The binder covers a patch where two helices of the target run side by side, with leucine and phenylalanine side chains in the middle and polar and charged residues around the rim. The target is the GAF domain of the putative methyl-accepting chemotaxis protein sll0041 from Synechocystis sp.

Target sequence: EIQGVIQKNLDQARALFGCERLVFYYHPRYQPEAMVVQALDLTTQGLIDSKDPHPWGQEDMPSQIVAINDTSGASISNPHRQWLEQHQVKASLTVPLHRDNYPLGLLMAHHCQRPHQWEMRERQFLQQLTEELQTTL

Starting design, a 65-residue minibinder: MSSLGIFEERKLSDNTYEYTFGLPDGSKITVKAEKSSDDEDKEVTLEGESELPISIRVLARVLIQ

Structure prediction before any mutation:
Amino acid sequence: EIQGVIQKNLDQARALFGCERLVFYYHPRYQPEAMVVQALDLTTQGLIDSKDPHPWGQEDMPSQIVAINDTSGASISNPHRQWLEQHQVKASLTVPLHRDNYPLGLLMAHHCQRPHQWEMRERQFLQQLTEELQTTL
Amino acid sequence: MSSLGIFEERKLSDNTYEYTFGLPDGSKITVKAEKSSDDEDKEVTLEGESELPISIRVLARVLIQ
């Protein structure tokens, strides 16, 4: 039920935001597996597997929104680069989820076909969307 | 070049705007948004907010800034 509510919201948000993939990755420490909910553009193939954890696990998770306009030129760790390549990510905008400084997960927007310049309004949209989605948990 | 959805903006008064968003199925949603006139209070009020999808509420709030 909660997963279905998130799915419906992600589907609409992705379409309005205009990205190719929108991923809600939820993994608080007390859960053995991540909950991964994602919305895809019609042209996007491949789902992110809940058993293939993002390299930014709870202990490595950023404290602030992170924008990667072009993953091929990004200054990131090799495991992170391999994850992005495996999932065909060419541009990424990632917002961390926290509650009282406790890490809960990530909301990620991806472009998969080519790099993308993340503008201020796009960053603001994703940050506020993350805040709203957290209140439904 | 922004990837945010296609919308129309109509200024109704100094602090009130109307946004019309086109959805993928061809339908449209119109949202009336009002900014507080208090310069120390940056609150935004959306008409019928409880009935709006989360994404629309968020987008309208981003746009009126």
């Amino acid at each position: 039920e909660i997963q279905g509510v998130i799915q419906k919201n992600l589907d609409q948000a992705r379409a309005l935001f205009g990205c190719e993939r929108l991923v809600f990755y939820y993994h608080p420490r007390y859960q053995p597996e991540a909950m991964v909910v994602q919305a895809l553009d019609l042209t996007t193939q491949g789902l992110i597997d809940s058993k293939d954890p993002h390299p930014w696990g709870q202990e490595d998770m950023p404290s602030q929104i992170v924008a990667i306009n072009d993953t091929s030129g990004a200054s990131i760790s090799n495991p992170h680069r391999q994850w992005l390549e495996q999932h065909q990510v060419k541009a990424s905008l990632t917002v961390p989820l926290h509650r009282d400084n406790y890490p809960l997960g990530l909301l990620m927007a991806h472009h998969c076909q080519r790099p993308h310049q993340w503008e201020m309004r796009e960053r603001q949209f994703l940050q506020q969307l993350t805040e709203e989605l957290q209140t439904t948990l | 070049m922004s990837s945010l959805g296609i919308f129309e903006e109509r200024k109704l008064s100094d602090n009130t705007y109307e946004y019309t968003f086109g959805l993928p199925d061809g339908s449209k949603i119109t949202v009336k948004a009002e900014k507080s006139s208090d310069d120390e209070d940056k609150e935004v009020t959306l008409e019928g907010e409880s009935e709006l999808p989360i994404s629309i509420r968020v987008l309208a709030r981003v746009l009126i800034q």

The binder lays its helix across the target's L16, F125 and L129, while its N-terminal loop forms hydrogen bonds with the target's E119 and E122 and the backbone of L16 and F17. All structures and outcomes here are computed rather than measured, with each change in binding reflecting how a structure prediction model rates the variant's interface. Each variant is built from and compared with the parent sequence, meaning the best design so far.

## Variant 1: I54R

Near the start of the binder's helix, I54 rests against the target's N9 and E132. Replacing it with arginine is predicted to weaken binding sharply. R54 still touches E132 and adds a hydrogen bond to the target's T136, but forms no salt bridge. A long, flexible, charged side chain may be a poor substitute for compact hydrophobic packing, even beside a glutamate.

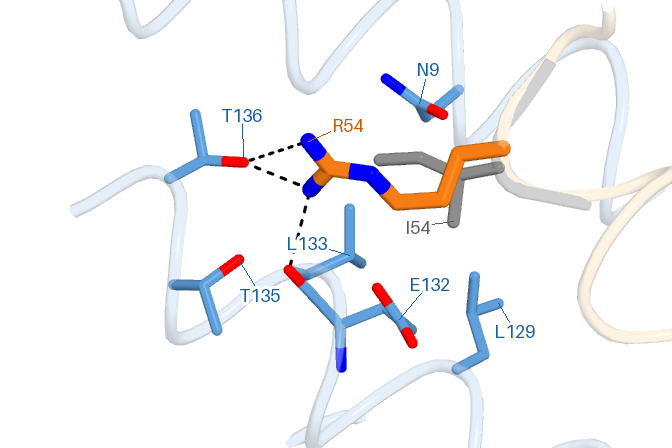
I54R near the target's N9, E132 and T136, with the old side chain in gray, the new one in orange and target residues in blue. These views use one predicted model apiece and draw its polar contacts as dashes; a bond that most other predictions lack is treated as absent in the text.

## Variant 2: V62Q

Toward the other end of the helix, glutamine replaces V62, which nestles against the target's R121, Q124 and F125. The predicted effect is strongly negative. Q62 keeps the F125 contact and hydrogen-bonds to the backbone of R121, but the binder's V58 loses touch with the target's L129 and E132. The longer, polar side chain probably disturbs the seating of the helix.

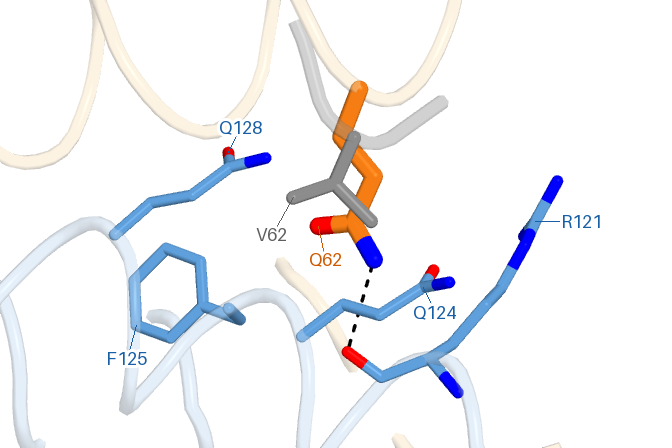
V62Q beside the target's R121, Q124, F125 and Q128.

## Variant 3: L4F

L4 reaches from the binder's N-terminal loop into a pocket lined by the target's F17, R121, E122 and F125. With phenylalanine here the modelled interface improves, and L4F joins the parent sequence. F4 touches the same residues, although the binder's P53 lets go of the target's Q12. The ring likely fills the pocket more fully and suits its aromatic lining.

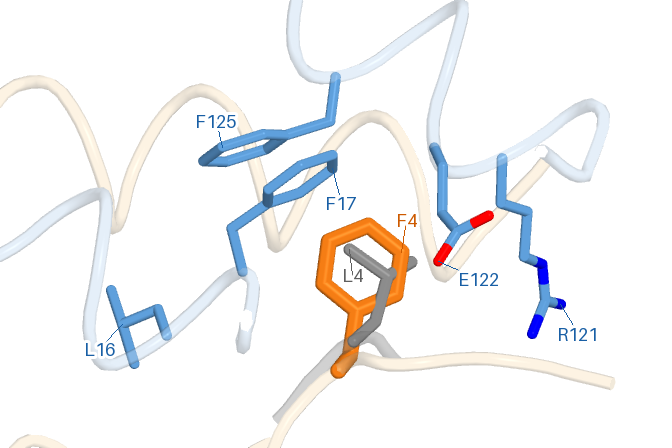
L4F among the target's F17, R121, E122 and F125.

## Variant 4: S3N

Next door in the loop, S3 hydrogen-bonds to the target's E122 and the backbone of F17. The asparagine variant comes out behind in the prediction. N3 has no lasting contact with the target, and the binder's L59 and L63 also lose interactions. Serine's short hydroxyl side chain seems to fit a local geometry that the larger amide cannot reproduce.

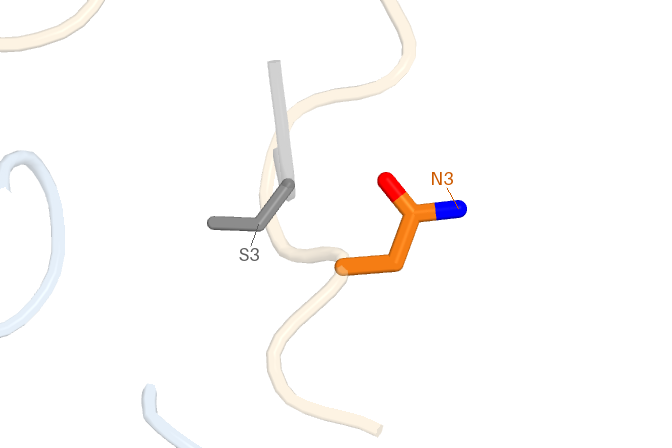
S3N, with the old binder overlaid on the new pose and no target residue near enough to show.

## Variant 5: S55M + L63A

Both substitutions fall in the binder's helix, where S55 touches the target's A13 and the backbone of L63 hydrogen-bonds to the target's R121. Together they are predicted to impair binding.

M55 spreads across the target's N9, Q12, A13, L16 and F125, while A63 loses its hold and the binder's I56 parts from L16. Methionine may crowd its neighbor, or the leucine may be missed; the pair cannot separate these explanations.

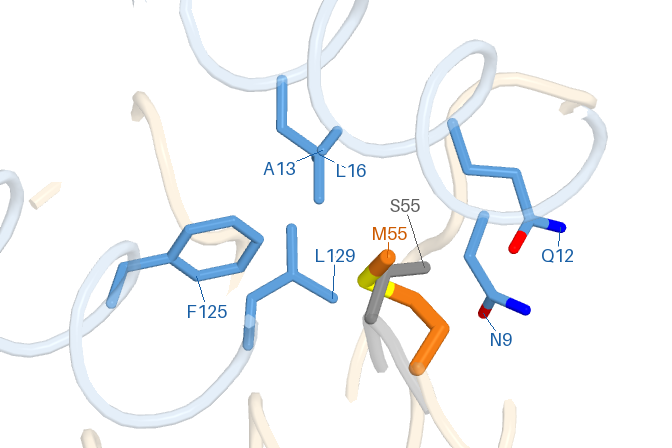
S55M against the target's N9, Q12, A13, L16 and F125.

## Variant 6: S55E + V58A

S55, beside the target's A13, now becomes glutamate, and alanine replaces V58, which lies over the target's F125, Q128 and L129. The modelled interface deteriorates. E55 reaches the target's Q12, A13 and L16, and A58 keeps valine's partners, but the binder shifts position. Placing a charge next to L16 could be costly, as could removing hydrophobic bulk from the center.

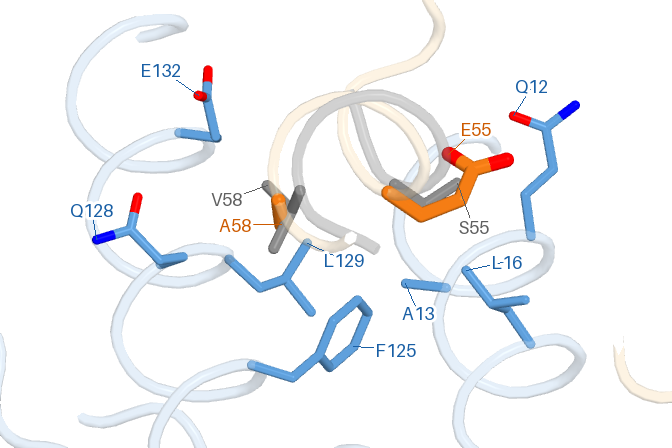
S55E + V58A facing the target's Q12, A13, L16, F125, Q128 and L129.

## Variant 7: M1L + S3N

In the binder's loop, M1 makes a backbone hydrogen bond to the target's E119, and S3 bonds to its F17 and E122. Changing them to leucine and asparagine has a negative predicted effect. Neither new residue stays in contact with the target. S3N was already unfavorable alone and may account for the result, leaving the role of M1L unresolved.

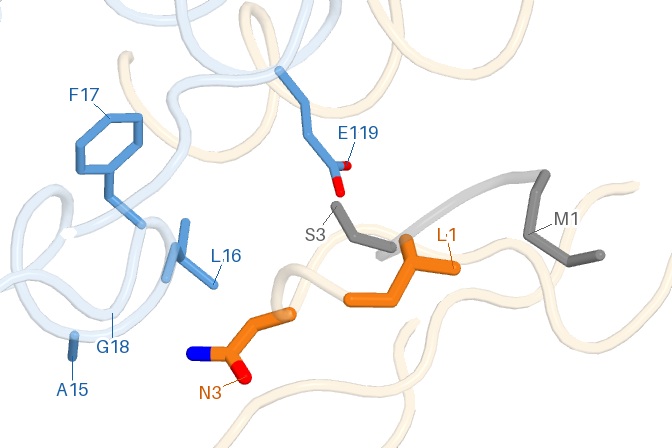
M1L + S3N near the target's L16, F17 and E119, with the old binder overlaid on the new pose.

## Variant 8: S3N + S55P

Here asparagine at S3, the partner of the target's F17 and E122, is paired with proline at S55, next to the target's A13. The combination is predicted to weaken binding. N3 only grazes the target's L16, while P55 meets N9, Q12 and A13. The lost loop hydrogen bonds are again a plausible cause, and the pair does not reveal what proline does alone.

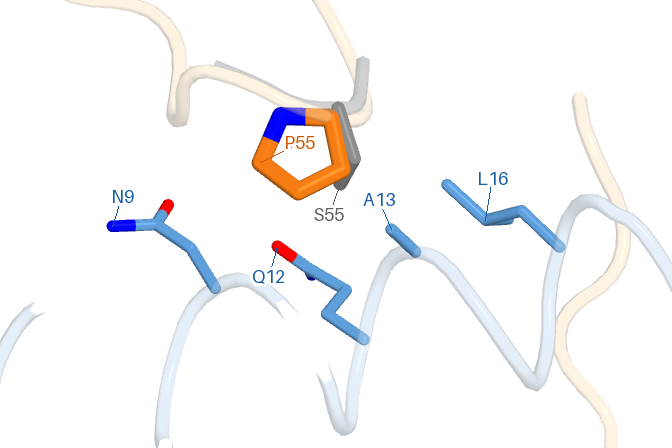
S55P beside the target's N9, Q12, A13 and L16.

## Variant 9: V62A

Alanine shortens V62, the helix residue that sits against the target's R121, Q124 and F125. This variant comes out far behind in the prediction. The binder cannot be placed reliably, so there are no new contacts to interpret. Taken with V62Q, the result suggests that this site needs a nonpolar side chain of about valine's size.

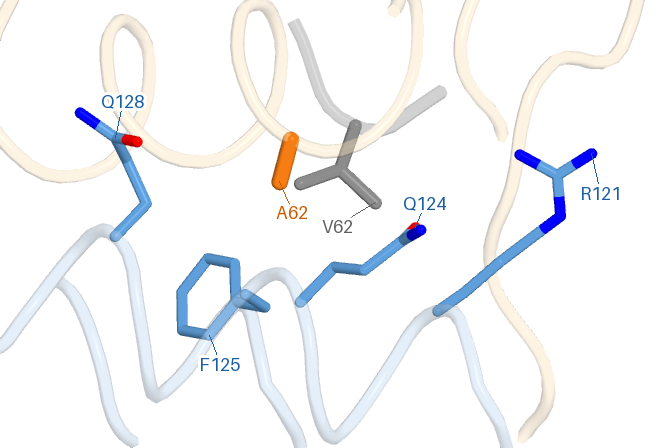
V62A with the target's R121, Q124, F125 and Q128.

## Variant 10: L59Y

In the middle of the binder's helix, L59 bridges the target's L16 and F125. Tyrosine at this position is predicted to impair binding. Y59 touches both residues, but the binder's L63 loses its backbone hydrogen bond to the target's R121. The large ring and its hydroxyl may be hard to accommodate between the helix and the hydrophobic patch.

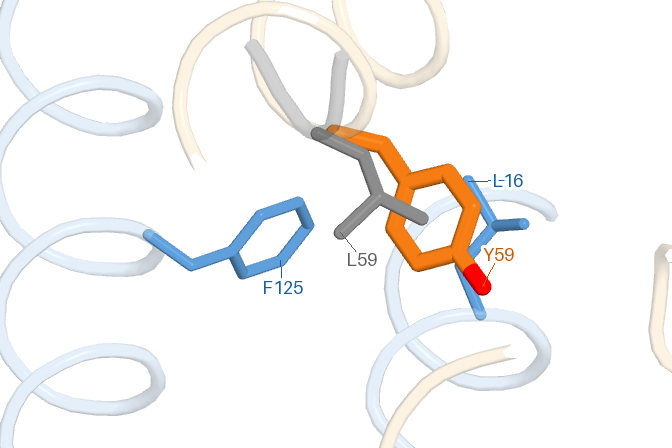
L59Y next to the target's L16 and F125.

## Variant 11: S55P

Proline alone replaces S55, which touches the target's A13. The predicted effect is positive, and the parent sequence now carries L4F + S55P.

P55 fits against the target's N9, Q12 and A13, and the binder's P24 gains a contact with Q12. Proline is often tolerated in the first turn of a helix, where its missing backbone NH costs little. Here it probably stiffens the turn while adding a compact packing surface. This also points to S3N as the liability in variant 8.

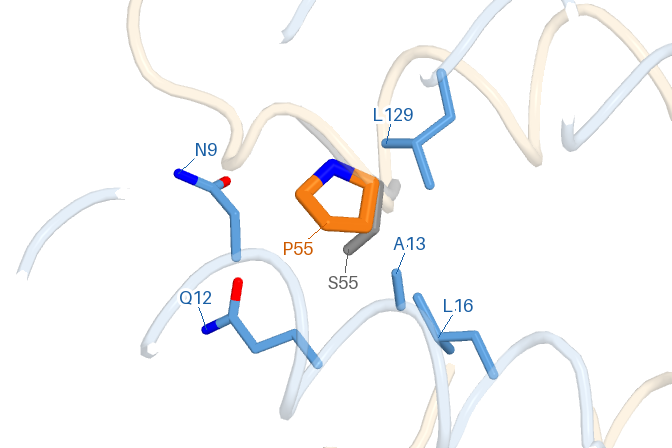
S55P facing the target's N9, Q12, A13, L16 and L129.

## Variant 12: G22V + P55S

G22, on the binder's second strand, just brushes the target's L16. It becomes valine, while P55, against the target's N9, Q12 and A13, reverts to serine. The modelled interface deteriorates. V22 gains no real contact, and S55 no longer reaches N9. Losing proline is the simplest explanation, though a cost from valine cannot be excluded.

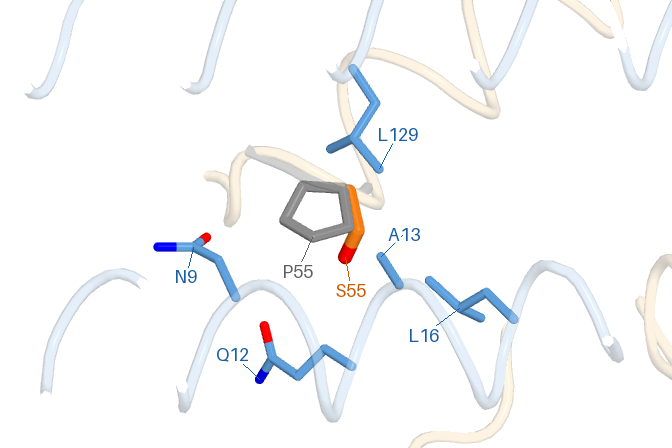
P55S near the target's N9, Q12 and A13.

## Variant 13: L63F

Near the end of the helix, L63 leans on the target's R121 and hydrogen-bonds to it through the backbone. Phenylalanine comes out behind in the prediction. F63 keeps the packing without the hydrogen bond, and the binder's loop loses bonds to the target's F17, H116 and E122. Because the binder's F4 also touches R121, extra bulk here may unsettle the loop.

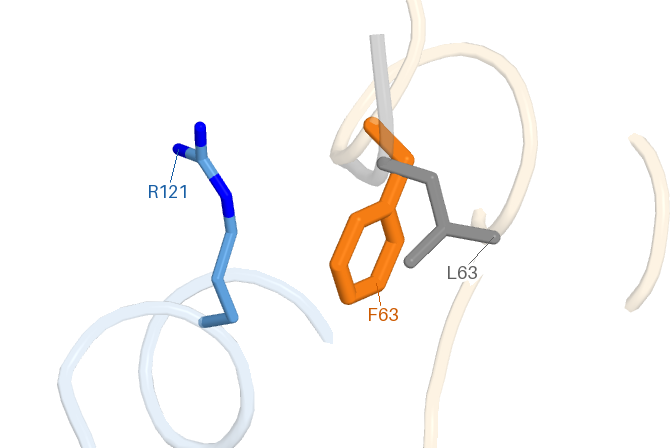
L63F beside the target's R121.

## Variant 14: I56W

Tryptophan replaces I56, a helix residue whose partner on the target is L16. The modelled interface deteriorates markedly. W56 still contacts only L16, while the binder's S3 and F4 lose hydrogen bonds to the target. The indole may be too bulky for this spot, although the contacts do not explain why the drop is so large.

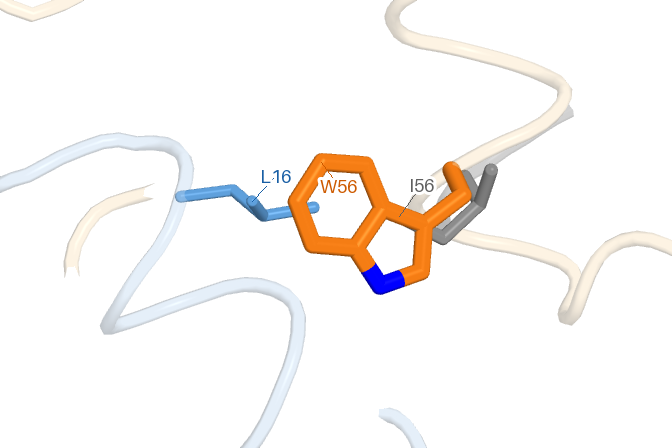
I56W next to the target's L16.

## Variant 15: S36N

S36 lies in a binder loop that makes no lasting contact with the target. Substituting asparagine is predicted to weaken binding. N36 also stays clear of the target, yet the binder's S3, F4 and G5 lose hydrogen bonds across the interface. Any effect is presumably indirect, and nothing at the substituted site accounts for it.

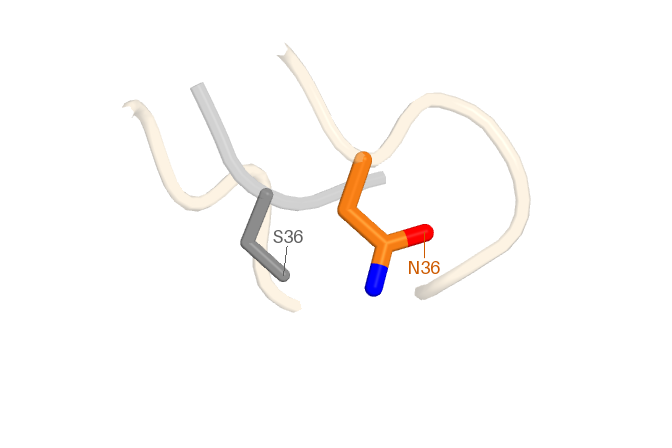
S36N, with no target residue close enough to appear.

## Variant 16: F4W + L63V

F4, in the pocket formed by the target's F17, R121, E122 and F125, grows to tryptophan, while L63, against R121, shrinks to valine. The predicted effect is negative.

W4 stays in the pocket and hydrogen-bonds to the backbone of the target's L16, but the loop's backbone-to-backbone bonds with L16 and F17 disappear. V63 scarcely reaches R121. An overfilled pocket, looser packing at the helix end, or both could be responsible.

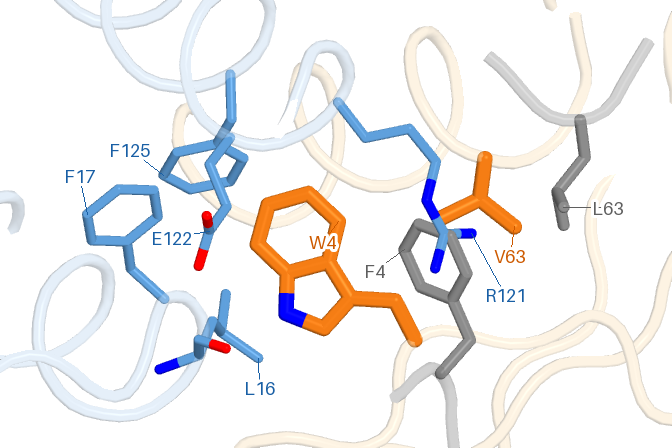
F4W + L63V around the target's L16, F17, R121, E122 and F125, with the old binder overlaid on the new pose.

## Variant 17: I54A

Alanine takes the place of I54, which spans the target's N9 and E132. The substitution is predicted to impair binding. A54 makes only glancing contact with either residue. Since arginine also fared poorly, isoleucine's branched hydrocarbon surface appears useful here despite its polar neighbors.

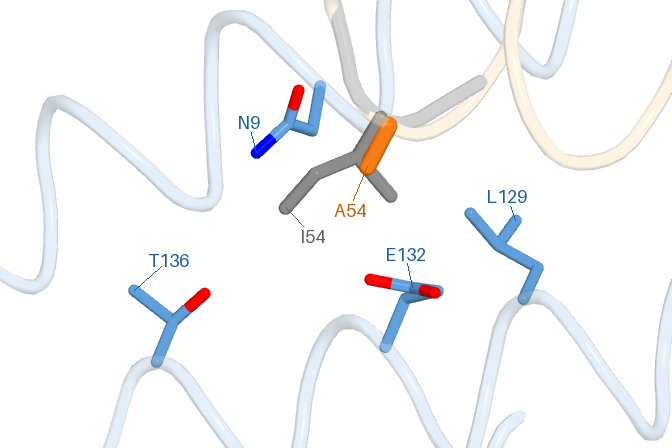
I54A near the target's N9, L129, E132 and T136.

## Variant 18: M1R

In the current parent sequence, M1 only skims the target's E119. An arginine at this position comes out behind in the prediction. R1 finds no stable partner, and the binder's S3 and F4 lose hydrogen bonds to the target's H116 and F17. The chain end may be too mobile to hold a salt bridge with E119.

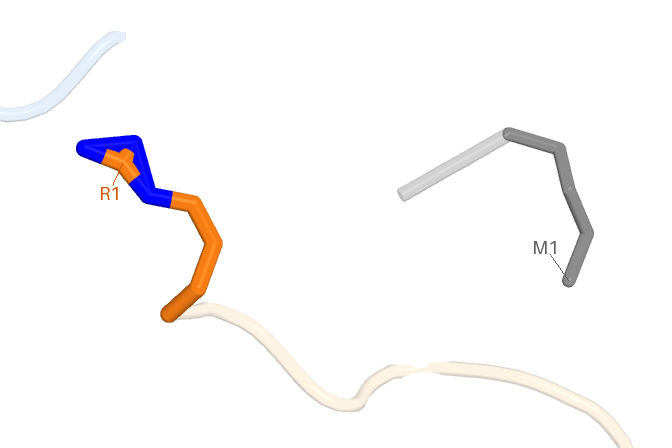
M1R, with the old binder overlaid on the new pose and no target residue within range.

## Variant 19: I56V + L59A

Two helix residues get shorter: I56, which touches the target's L16, and L59, which touches L16 and F125. The pair is predicted to strengthen binding, and both substitutions enter the parent sequence.

V56 now only grazes L16, A59 retains F125, and the binder's S3 and F4 lose hydrogen bonds, so the contacts offer no direct explanation. Smaller side chains may let the helix settle more comfortably, which would fit the results for I56W and L59Y. Neither substitution can be credited alone.

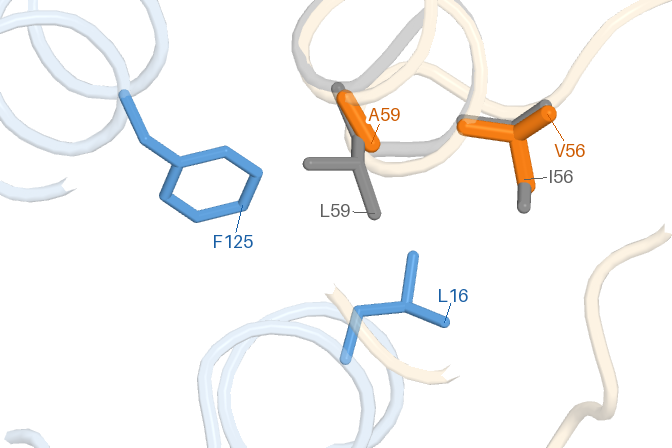
I56V + L59A beside the target's L16 and F125.

## The resulting design

The best design is variant 19, which carries L4F + S55P + I56V + L59A. It comes out far ahead of the starting design in the prediction, and its interface is modelled with confidence.

Final sequence: MSSFGIFEERKLSDNTYEYTFGLPDGSKITVKAEKSSDDEDKEVTLEGESELPIPVRVAARVLIQ

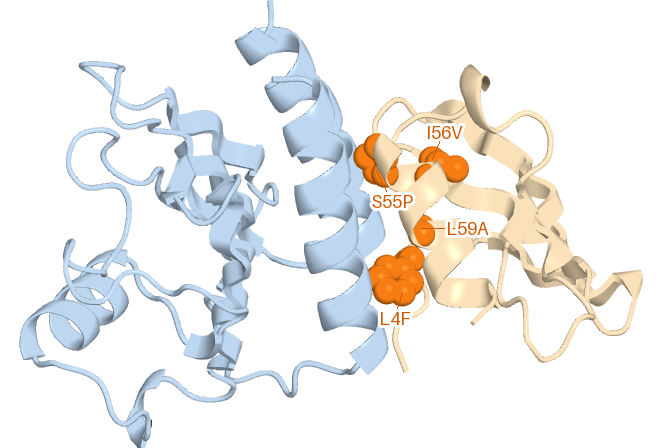
The whole final complex, with the target in pale blue, the binder in pale orange and the side chains of L4F + S55P + I56V + L59A as orange spheres.

## What this target wants from a binder

The predictions favor well-fitted nonpolar side chains over the target's L16, F17, F125 and L129. On the binder, phenylalanine suits position 4, in the pocket by the target's F17 and F125. Valine at 62 is especially sensitive, with large predicted losses for both alanine and glutamine. Isoleucine is preferred at 54, proline at 55 and leucine at 63. The binder's V58 covers the center, though it was changed only in a pair, and its R57, never varied, forms a salt bridge with the target's E132.

At binder positions 56 and 59, the predictions favor valine and alanine together and disfavor large aromatic rings. In the final model, the target's L16 is covered by the binder's F21 and bonded to the backbone of its G5.

At the polar rim, the binder's M1 and S2 supply hydrogen bonds to the target's E119 and E122. Serine is favored over asparagine at position 3, although its own bonds do not persist in the final model. The predictions argue against adding arginine at 1 or 54 simply because a glutamate is nearby, and against assuming that a bigger side chain or an extra contact means a better fit.